Engineer: The target is the DUF3108 domain-containing protein from Gemmatimonas.

Target sequence: MLLPHSGAAQDAGNAGSAPSARTAFAPVPFKVGESLEFRLQAEWFLVRGHGTASLSVDALDTLRGNPTYRLSFRTKGGITVFKINDAQRSWLDARKLFSHRFEQKLDQTGYKKERTYEFFPGEMRFVSLENPADSGTLASAIPLDDVSFIYFIRTLPLKVGDEYTAARYYKRDGNPVTVRVLRTERIMLPAGEFDAVVVKPIIRTKGLFSEGGEAEVWFSNDARHIPLRVRAKVSIATLTMELKSVTAGPPQ

Starting minibinder: MTKEEEEKLDKMGEKLKEKIKNAKNLEEKMKYGKEFFKEVDDELDDIDFLLWIAIKLAVIYAVYLN

Predicted starting complex, target first:
């Protein structure tokens, strides 16, 4: 059973298990166990590449005494021994909907990176565990990262004509973050037919969400706001991500 | 990305295409692909993960299709 979208705090199904230091969880349209699978298609210099991705709400973790949704974005692609297998995780505060930790484990043939950012909003700073010199100051006491941003958009009303603007991206250079709600449309995907609402998210970093990029994201036009499709283009690079299947998680 | 940064990425990609075209075997093509990923990481700081996904998938397939 989905809870209604509202700005008010709600007593979610996890209320009895939440840490005792805080009030009710924020109303969100997702729950632990939700898993979304996507097909990926990329084109660069007229070469097409293919892969898969997933977005999942893995657990409700306690992190530094706070209840957090552990969110994962995974991508896989490639052929035989030359392939990628990337994972990005976010720990999203269940009460106030900001990031406590952002983790990137990028693994590709002969090239690996791991980055872990711990966020300390009370001190307005973030710390890179692997490279302390890559630490900095937060622009907001309610920061978002690349993965939590996707889930945060789902909590917005997404009414056509709406615009959300805030300095919430954890790196100062990426701000302000903007979400514009453009239109509705009906679309057909491998996962089925959906009524969708289309948004344009902007993070002012280098990439597909930049203001010069032509990125659009389709969400289901219902209470769930399921990410359905991402279409993005910058210069000669394009990426299409389309929903293949939904696992809703255990019933109440 | 700025237009200048897009042009830089485009030039790096053209160089990679030429290297793959002229490579002797698959092992050499894979080497060029790995070197390209490092070059992009060195030259274009803070590329978002979606652009990285697009670049990685396309390069992998370029290595195997050429």
């Amino acid at each position: 059973m989905l809870l209604p979208h509202s700005g008010a705090a709600q007593d979610a199904g996890n209320a009895g298990s939440a840490p005792s230091a805080r009030t009710a969880f924020a109303p969100v349209p997702f729950k632990v166990g939700e898993s979304l699978e996507f097909r990926l298609q990329a084109e660069w210099f007229l070469v097409r590449g293919h892969g898969t991705a997933s977005l999942s709400v893995d657990a409700l973790d306690t992190l530094r005494g706070n209840p957090t949704y552990r969110l994962s974005f995974r991508t896989k692609g490639g052929i035989t021994v030359f392939k990628i297998n990337d994972a990005q995780r976010s720990w999203l505060d269940a009460r106030k909907l900001f990031s406590h930790r952002f983790e990137q484990k990028l693994d590709q043939t002969g090239y690996k990176k791991e980055r872990t950012y711990e966020f300390f909003p009370g001190e307005m700073r973030f710390v890179s565990l692997e490279n302390p010199a890559d630490s900095g100051t937060l622009a907001s006491a309610i920061p978002l990262d690349d993965v939590s941003f996707i889930y945060f958009i789902r909590t917005l009303p997404l009414k056509v004509g709406d615009e959300y603007t805030a300095a919430r991206y954890y790196k100062r250079d990426g701000n302000p973050v903007t979400v514009r709600v453009l239109r509705t449309e009906r679309i057909m995907l491998p996962a089925g037919e959906f009524d969708a609402v289309v948004v344009k998210p902007i993070i002012r970093t280098k990439g597909l969400f930049s203001e010069g990029g032509e990125a659009e994201v389709w969400f289901s036009n219902d209470a769930r706001h399921i990410p359905l499709r991402v279409r993005a283009k910058v210069s000669i690079a394009t990426l299409t991500m389309e929903l293949k299947s939904v696992t809703a998680g255990p019933p109440q | 990305m700025t237009k200048e940064e897009e042009e830089k990425l485009d030039k790096m990609g053209e160089k990679l295409k030429e290297k793959i075209k002229n490579a002797k075997n698959l092992e050499e093509k894979m080497k060029y692909g790995k070197e390209f990923f490092k070059e992009v990481d060195d030259e274009l700081d803070d590329i978002d993960f979606l652009l990285w996904i697009a670049i990685k998938l396309a390069v992998i397939y370029a290595v195997y299709l050429n």

All structures and binding effects here are computed predictions, not measurements.

The first mutant changes binder glutamate 6, which rests against target Ser235, to phenylalanine. Does that give the target a stronger partner?

Analyst: No, an equivalent one is predicted. The ring reaches target Val234 as well as Ser235, while binder Asp48 loses a hydrogen bond to the backbone of target Phe209. The starting design remains our reference, the best so far.

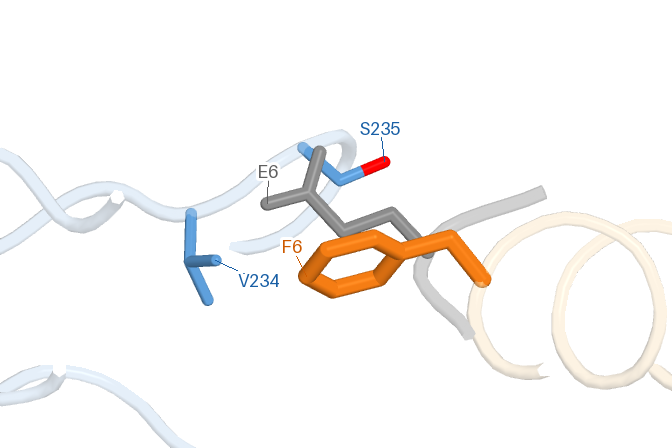
Glutamate 6 to phenylalanine, with the old side chain gray, the new one orange, and target Val234 and Ser235 blue. Only one of the repeated predictions is pictured each time, with dashes for its possible hydrogen bonds; the text follows the consensus of the predictions, so the two can differ.

Engineer: Next come glutamate 6 to histidine and lysine 56 to isoleucine. The glutamate touches target Ser235; the lysine, in helix 3, touches target Ile84 and Gln108 and forms a salt bridge with Asp86. Is the pair beneficial?

Analyst: No, it is predicted to be detrimental. Neither new side chain can be placed reliably, so the cause is uncertain, though isoleucine has no charge to sustain that bridge.

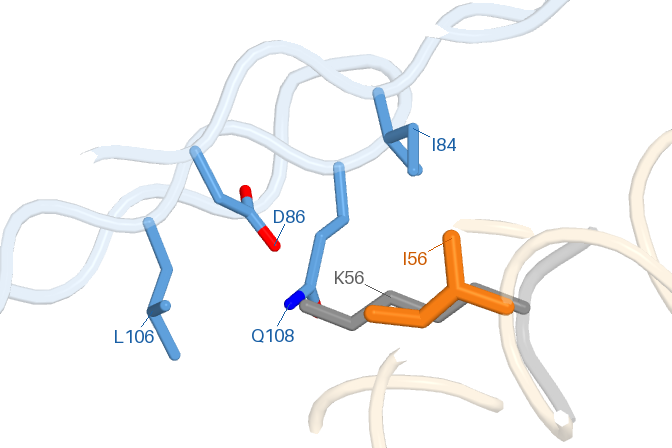
Lysine 56 to isoleucine, near target Ile84, Asp86 and Gln108.

Engineer: In helix 1, binder Asp10 hydrogen-bonds to target Ser235 and touches Ile236, while binder Lys17 meets target Phe45. Does changing aspartate 10 to glutamate and lysine 17 to methionine enhance affinity?

Analyst: Yes, predicted affinity is enhanced, and this becomes the reference. Glu10 keeps target Ile236 but loses the hydrogen bond here, and Met17 touches target Trp44 and Phe45. Flexible, nonpolar methionine plausibly suits those rings, but the two mutations' contributions cannot be separated.

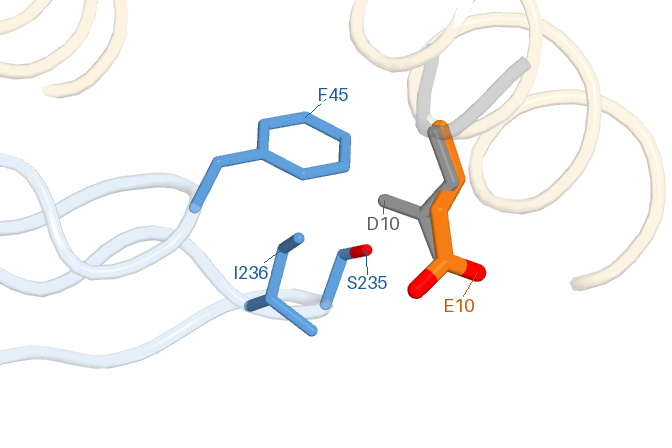
Aspartate 10 to glutamate, near target Phe45, Ser235 and Ile236.

Engineer: Binder Ile55, in helix 3, leans on target Trp44. With isoleucine 55 to valine, does the binder become less sticky?

Analyst: No, it is predicted to become stickier, so valine joins the reference. It still touches Trp44. Binder Met17 gains target Val47, and binder Lys38 and Asp41 gain target Tyr111, while backbone hydrogen bonds to target Lys206 disappear. The smaller side chain may let the helices settle differently.

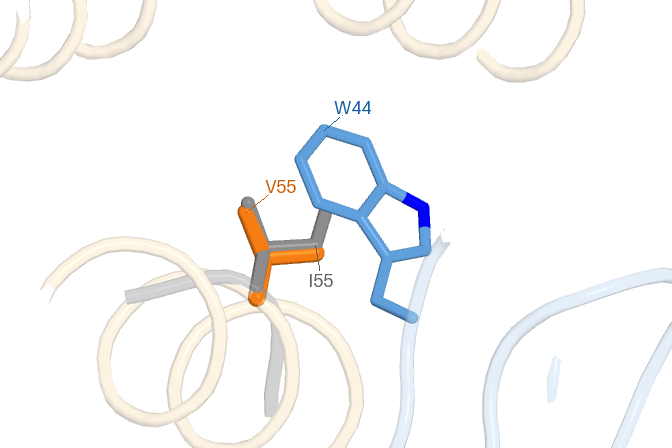
Isoleucine 55 to valine, beside target Trp44.

Engineer: Binder Leu50 touches target Leu208, Phe209 and Leu239, and binder Tyr61 lies along target Arg48, Gly49 and His50. Is complex formation favoured or disfavoured by leucine 50 to methionine plus tyrosine 61 to methionine?

Analyst: Neither; predicted formation is about the same, and the reference stands. Met50 touches target Val230 and Leu239, and Met61 touches target Val47, Arg48 and Gly49. This looks like an even exchange of packing, although opposing effects could be cancelling.

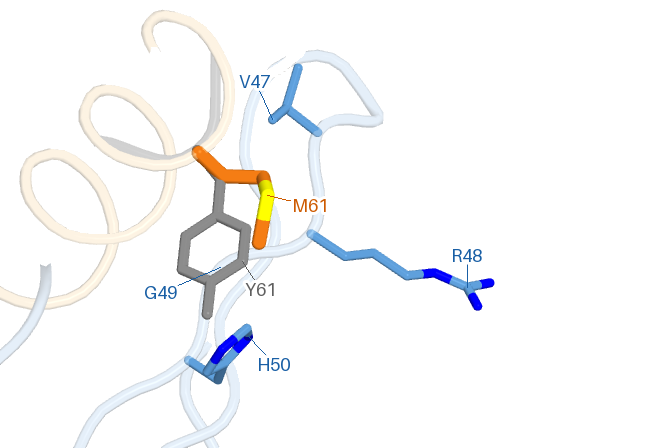
Tyrosine 61 to methionine, along target Val47 through His50.

Engineer: Binder Lys34, in helix 2, contacts target Phe82 and Thr109; binder Ala54, in helix 3, contacts target Leu239. What is the effect of lysine 34 to asparagine with alanine 54 to aspartate?

Analyst: Negative, and strongly so in the prediction. Asn34 hydrogen-bonds to the target backbone at Thr109, and Asp54 does so at Glu43 and Thr238. But Asp54 also sits among target Ala42, Ala237 and Leu239. Burying a charge there probably costs more than the bonds repay, though asparagine may share the blame.

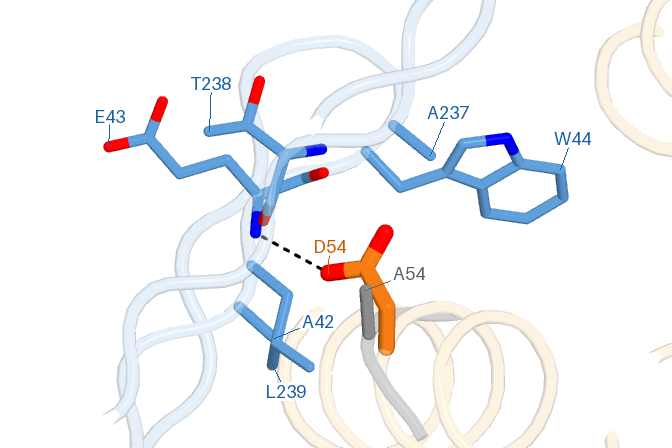
Alanine 54 to aspartate, among target Ala42, Glu43, Ala237, Thr238 and Leu239.

Engineer: Does lysine 34 to isoleucine alone, at that spot against target Phe82 and Thr109, make a stronger partner?

Analyst: No, the modelled partner is equivalent, so lysine stays. Isoleucine keeps both contacts, suggesting that they do not depend on a positive charge.

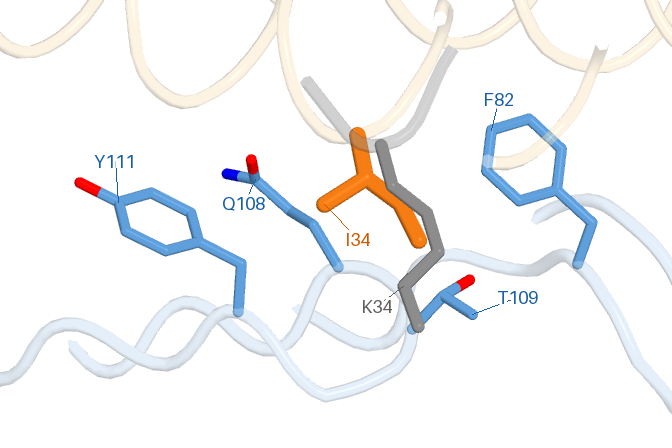
Lysine 34 to isoleucine, near target Phe82 and Thr109.

Engineer: Binder Glu14, in helix 1, lies against target Phe45. Can glutamate 14 to lysine be regarded as beneficial?

Analyst: No, the computed effect is detrimental. Lysine still touches Phe45, but binder Trp52 and Lys56 lose their hydrogen bonds to target Gln108. Those losses may matter, although other contacts appear and nothing local explains the result.

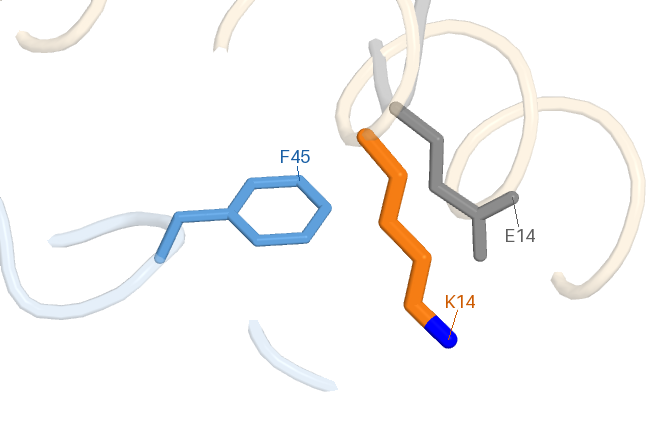
Glutamate 14 to lysine, beside target Phe45.

Engineer: Binder Met30, in helix 2, meets target loop residues Val81 and Phe82. Does the methionine 30 to valine mutant show enhanced affinity over the reference?

Analyst: No, predicted affinity is comparable, and methionine stays. The shorter valine keeps only Phe82, which binder Val59 now touches too. The reach to Val81 seems dispensable.

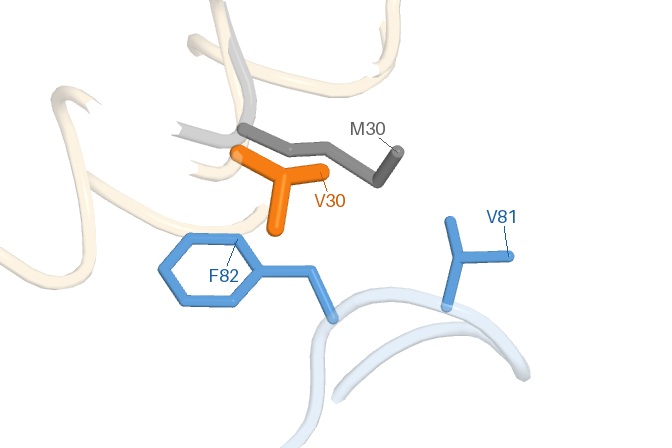
Methionine 30 to valine, near target Val81 and Phe82.

Engineer: Binder Lys56 touches target Ile84, hydrogen-bonds to Gln108 and pairs with Asp86. With lysine 56 to histidine, does the binder become less sticky?

Analyst: Yes, it is predicted to be far less sticky. Histidine keeps the packing and the hydrogen bond, but the salt bridge is gone. Being shorter and mostly neutral, it probably leaves target Asp86 without a compensating charge.

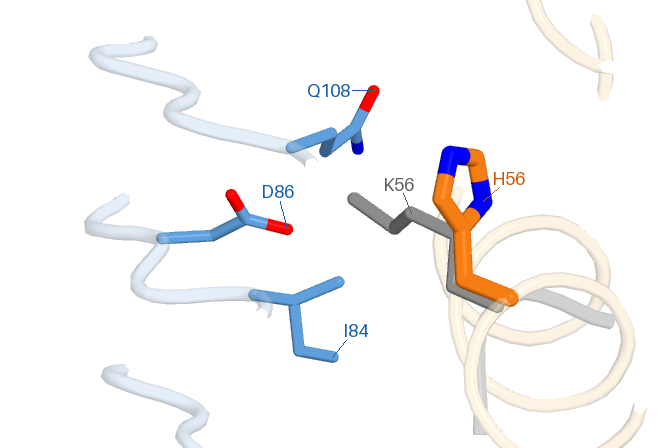
Lysine 56 to histidine, near target Ile84, Asp86 and Gln108.

Engineer: Late in helix 3, binder Val63 rests on target Phe82. Does valine 63 to leucine favour or disfavour complex formation?

Analyst: It is heavily disfavoured in the prediction. Leucine still touches Phe82, but binder Lys34 loses that ring, and binder Met17 loses target Trp44 and Val47. The extra bulk may disturb a close fit, though the contacts do not clearly account for so large a drop.

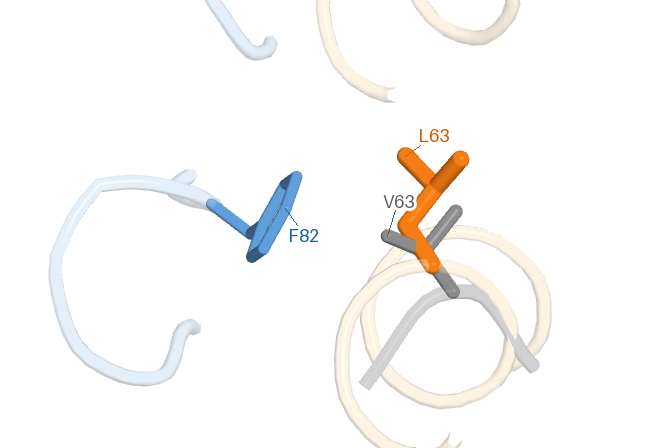
Valine 63 to leucine, beside target Phe82.

Engineer: Now take phenylalanine 36 to isoleucine with lysine 56 to tyrosine. The phenylalanine touches target Trp44, and the lysine engages target Ile84, Asp86 and Gln108. What is the effect, in brief?

Analyst: Negative, by a large predicted margin. Ile36 retains Trp44, and Tyr56 retains Ile84 and the Gln108 hydrogen bond, but again the Asp86 bridge is missing. That fits the other replacements of lysine 56, although the mutation at 36 may also contribute.

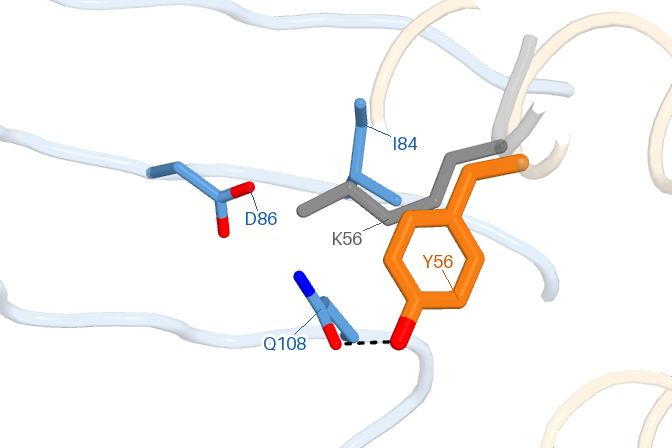
Lysine 56 to tyrosine, near target Ile84, Asp86 and Gln108.

Engineer: Back to binder Tyr61, on the target strand carrying Arg48, Gly49 and His50. Could you check whether tyrosine 61 to glutamate gives a stronger partner?

Analyst: Yes, a stronger partner is predicted, and it becomes the reference. Glu61 touches target Val47, Arg48 and Gly49, and binder Val59 gains target Phe82. A negative charge near Arg48 may help, which would fit the lack of gain in the mutant with uncharged methionine here. No salt bridge is modelled, however.

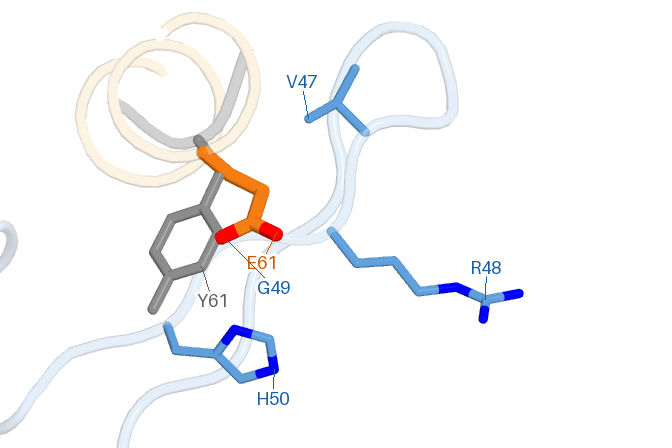
Tyrosine 61 to glutamate, along target Val47 through His50.

Engineer: Binder Lys34 touches target Phe82 and Thr109, and binder Ala58 touches target Trp44. Is lysine 34 to isoleucine plus alanine 58 to threonine beneficial?

Analyst: No, it is predicted to be inconsequential, and neither is kept. Ile34 holds the same neighbours, while Thr58 adds target Ala42, Glu43 and Val47. Losses elsewhere, including binder Trp52's hydrogen bond to target Gln108, may offset the added packing.

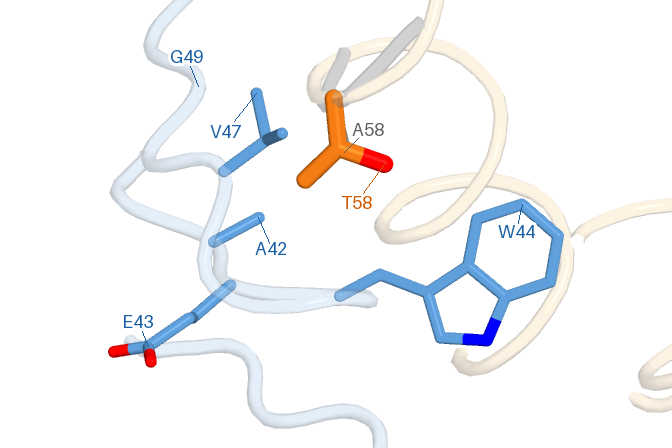
Alanine 58 to threonine, among target Ala42, Glu43, Trp44 and Val47.

Engineer: Binder Ile53, in helix 3, sits against target Phe73, Thr75 and Leu239. Does isoleucine 53 to valine enhance affinity?

Analyst: No, computed affinity is comparable, so isoleucine stays. Valine keeps only Thr75, but binder Leu50 picks up target Phe73 and binder Leu51 picks up target Leu208, perhaps compensating.

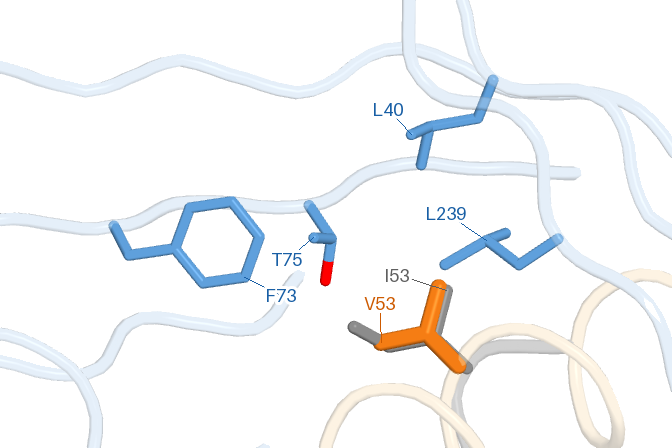
Isoleucine 53 to valine, near target Phe73, Thr75 and Leu239.

Engineer: Binder Glu14 still touches target Phe45. Does glutamate 14 to lysine make the present reference less sticky?

Analyst: No, it is predicted to be about equally sticky, and is not kept. Lysine retains Phe45, and this time the hydrogen bonds to target Gln108 survive. Its earlier penalty may therefore depend on the surrounding design.

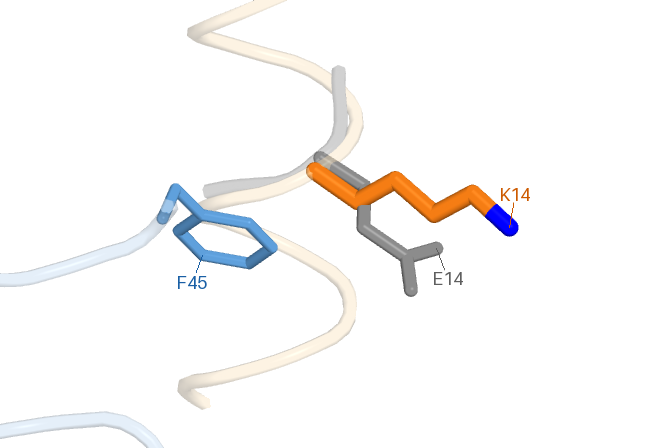
Glutamate 14 to lysine, next to target Phe45.

Engineer: Which design is best overall?

Analyst: The one combining aspartate 10 to glutamate, lysine 17 to methionine, isoleucine 55 to valine and tyrosine 61 to glutamate. It is predicted to bind far better than the start, and its interface is modelled with confidence.

Final sequence: MTKEEEEKLEKMGEKLMEKIKNAKNLEEKMKYGKEFFKEVDDELDDIDFLLWIAVKLAVIEAVYLN

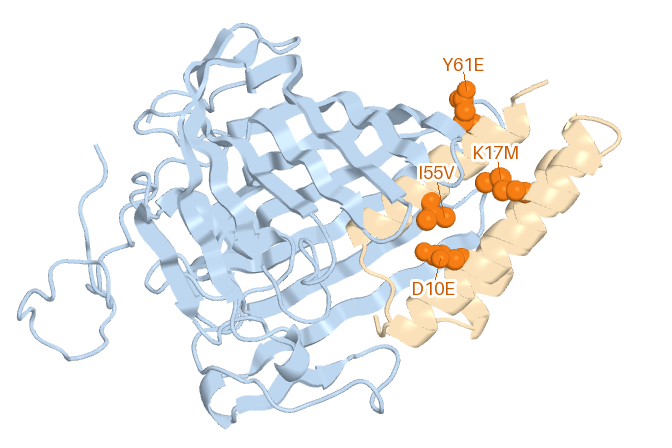
The final complex, with the target pale blue, the binder pale orange and the side chains that differ from the start as orange spheres.

Engineer: What does this target want from a binder?

Analyst: The predictions favour a largely nonpolar helix 3 laid across the target's strands, with binder Phe49, Leu50, Ile53, Leu57 and Ile60 supplying packing. Target Trp44 is covered by binder Met17, Phe36, Val55 and Ala58, and target Phe82 by binder Met30, Phe37, Val63 and Tyr64.

The clearest polar preference is lysine at binder position 56, paired with target Asp86. Glutamate is favoured at 61, near target Arg48, and valine at both 55 and 63. Binder Glu10 and Met17 are supported only as a pair. Positions 30 and 53 tolerate valine, and 34 tolerates isoleucine, without predicted gain.

The predictions argue against removing the charge at 56, enlarging 63 to leucine and, less certainly, burying an acid at 54, where small, nonpolar alanine sits. Extra contacts or hydrogen bonds alone do not ensure better predicted binding; size and charge appear to need matching to the site.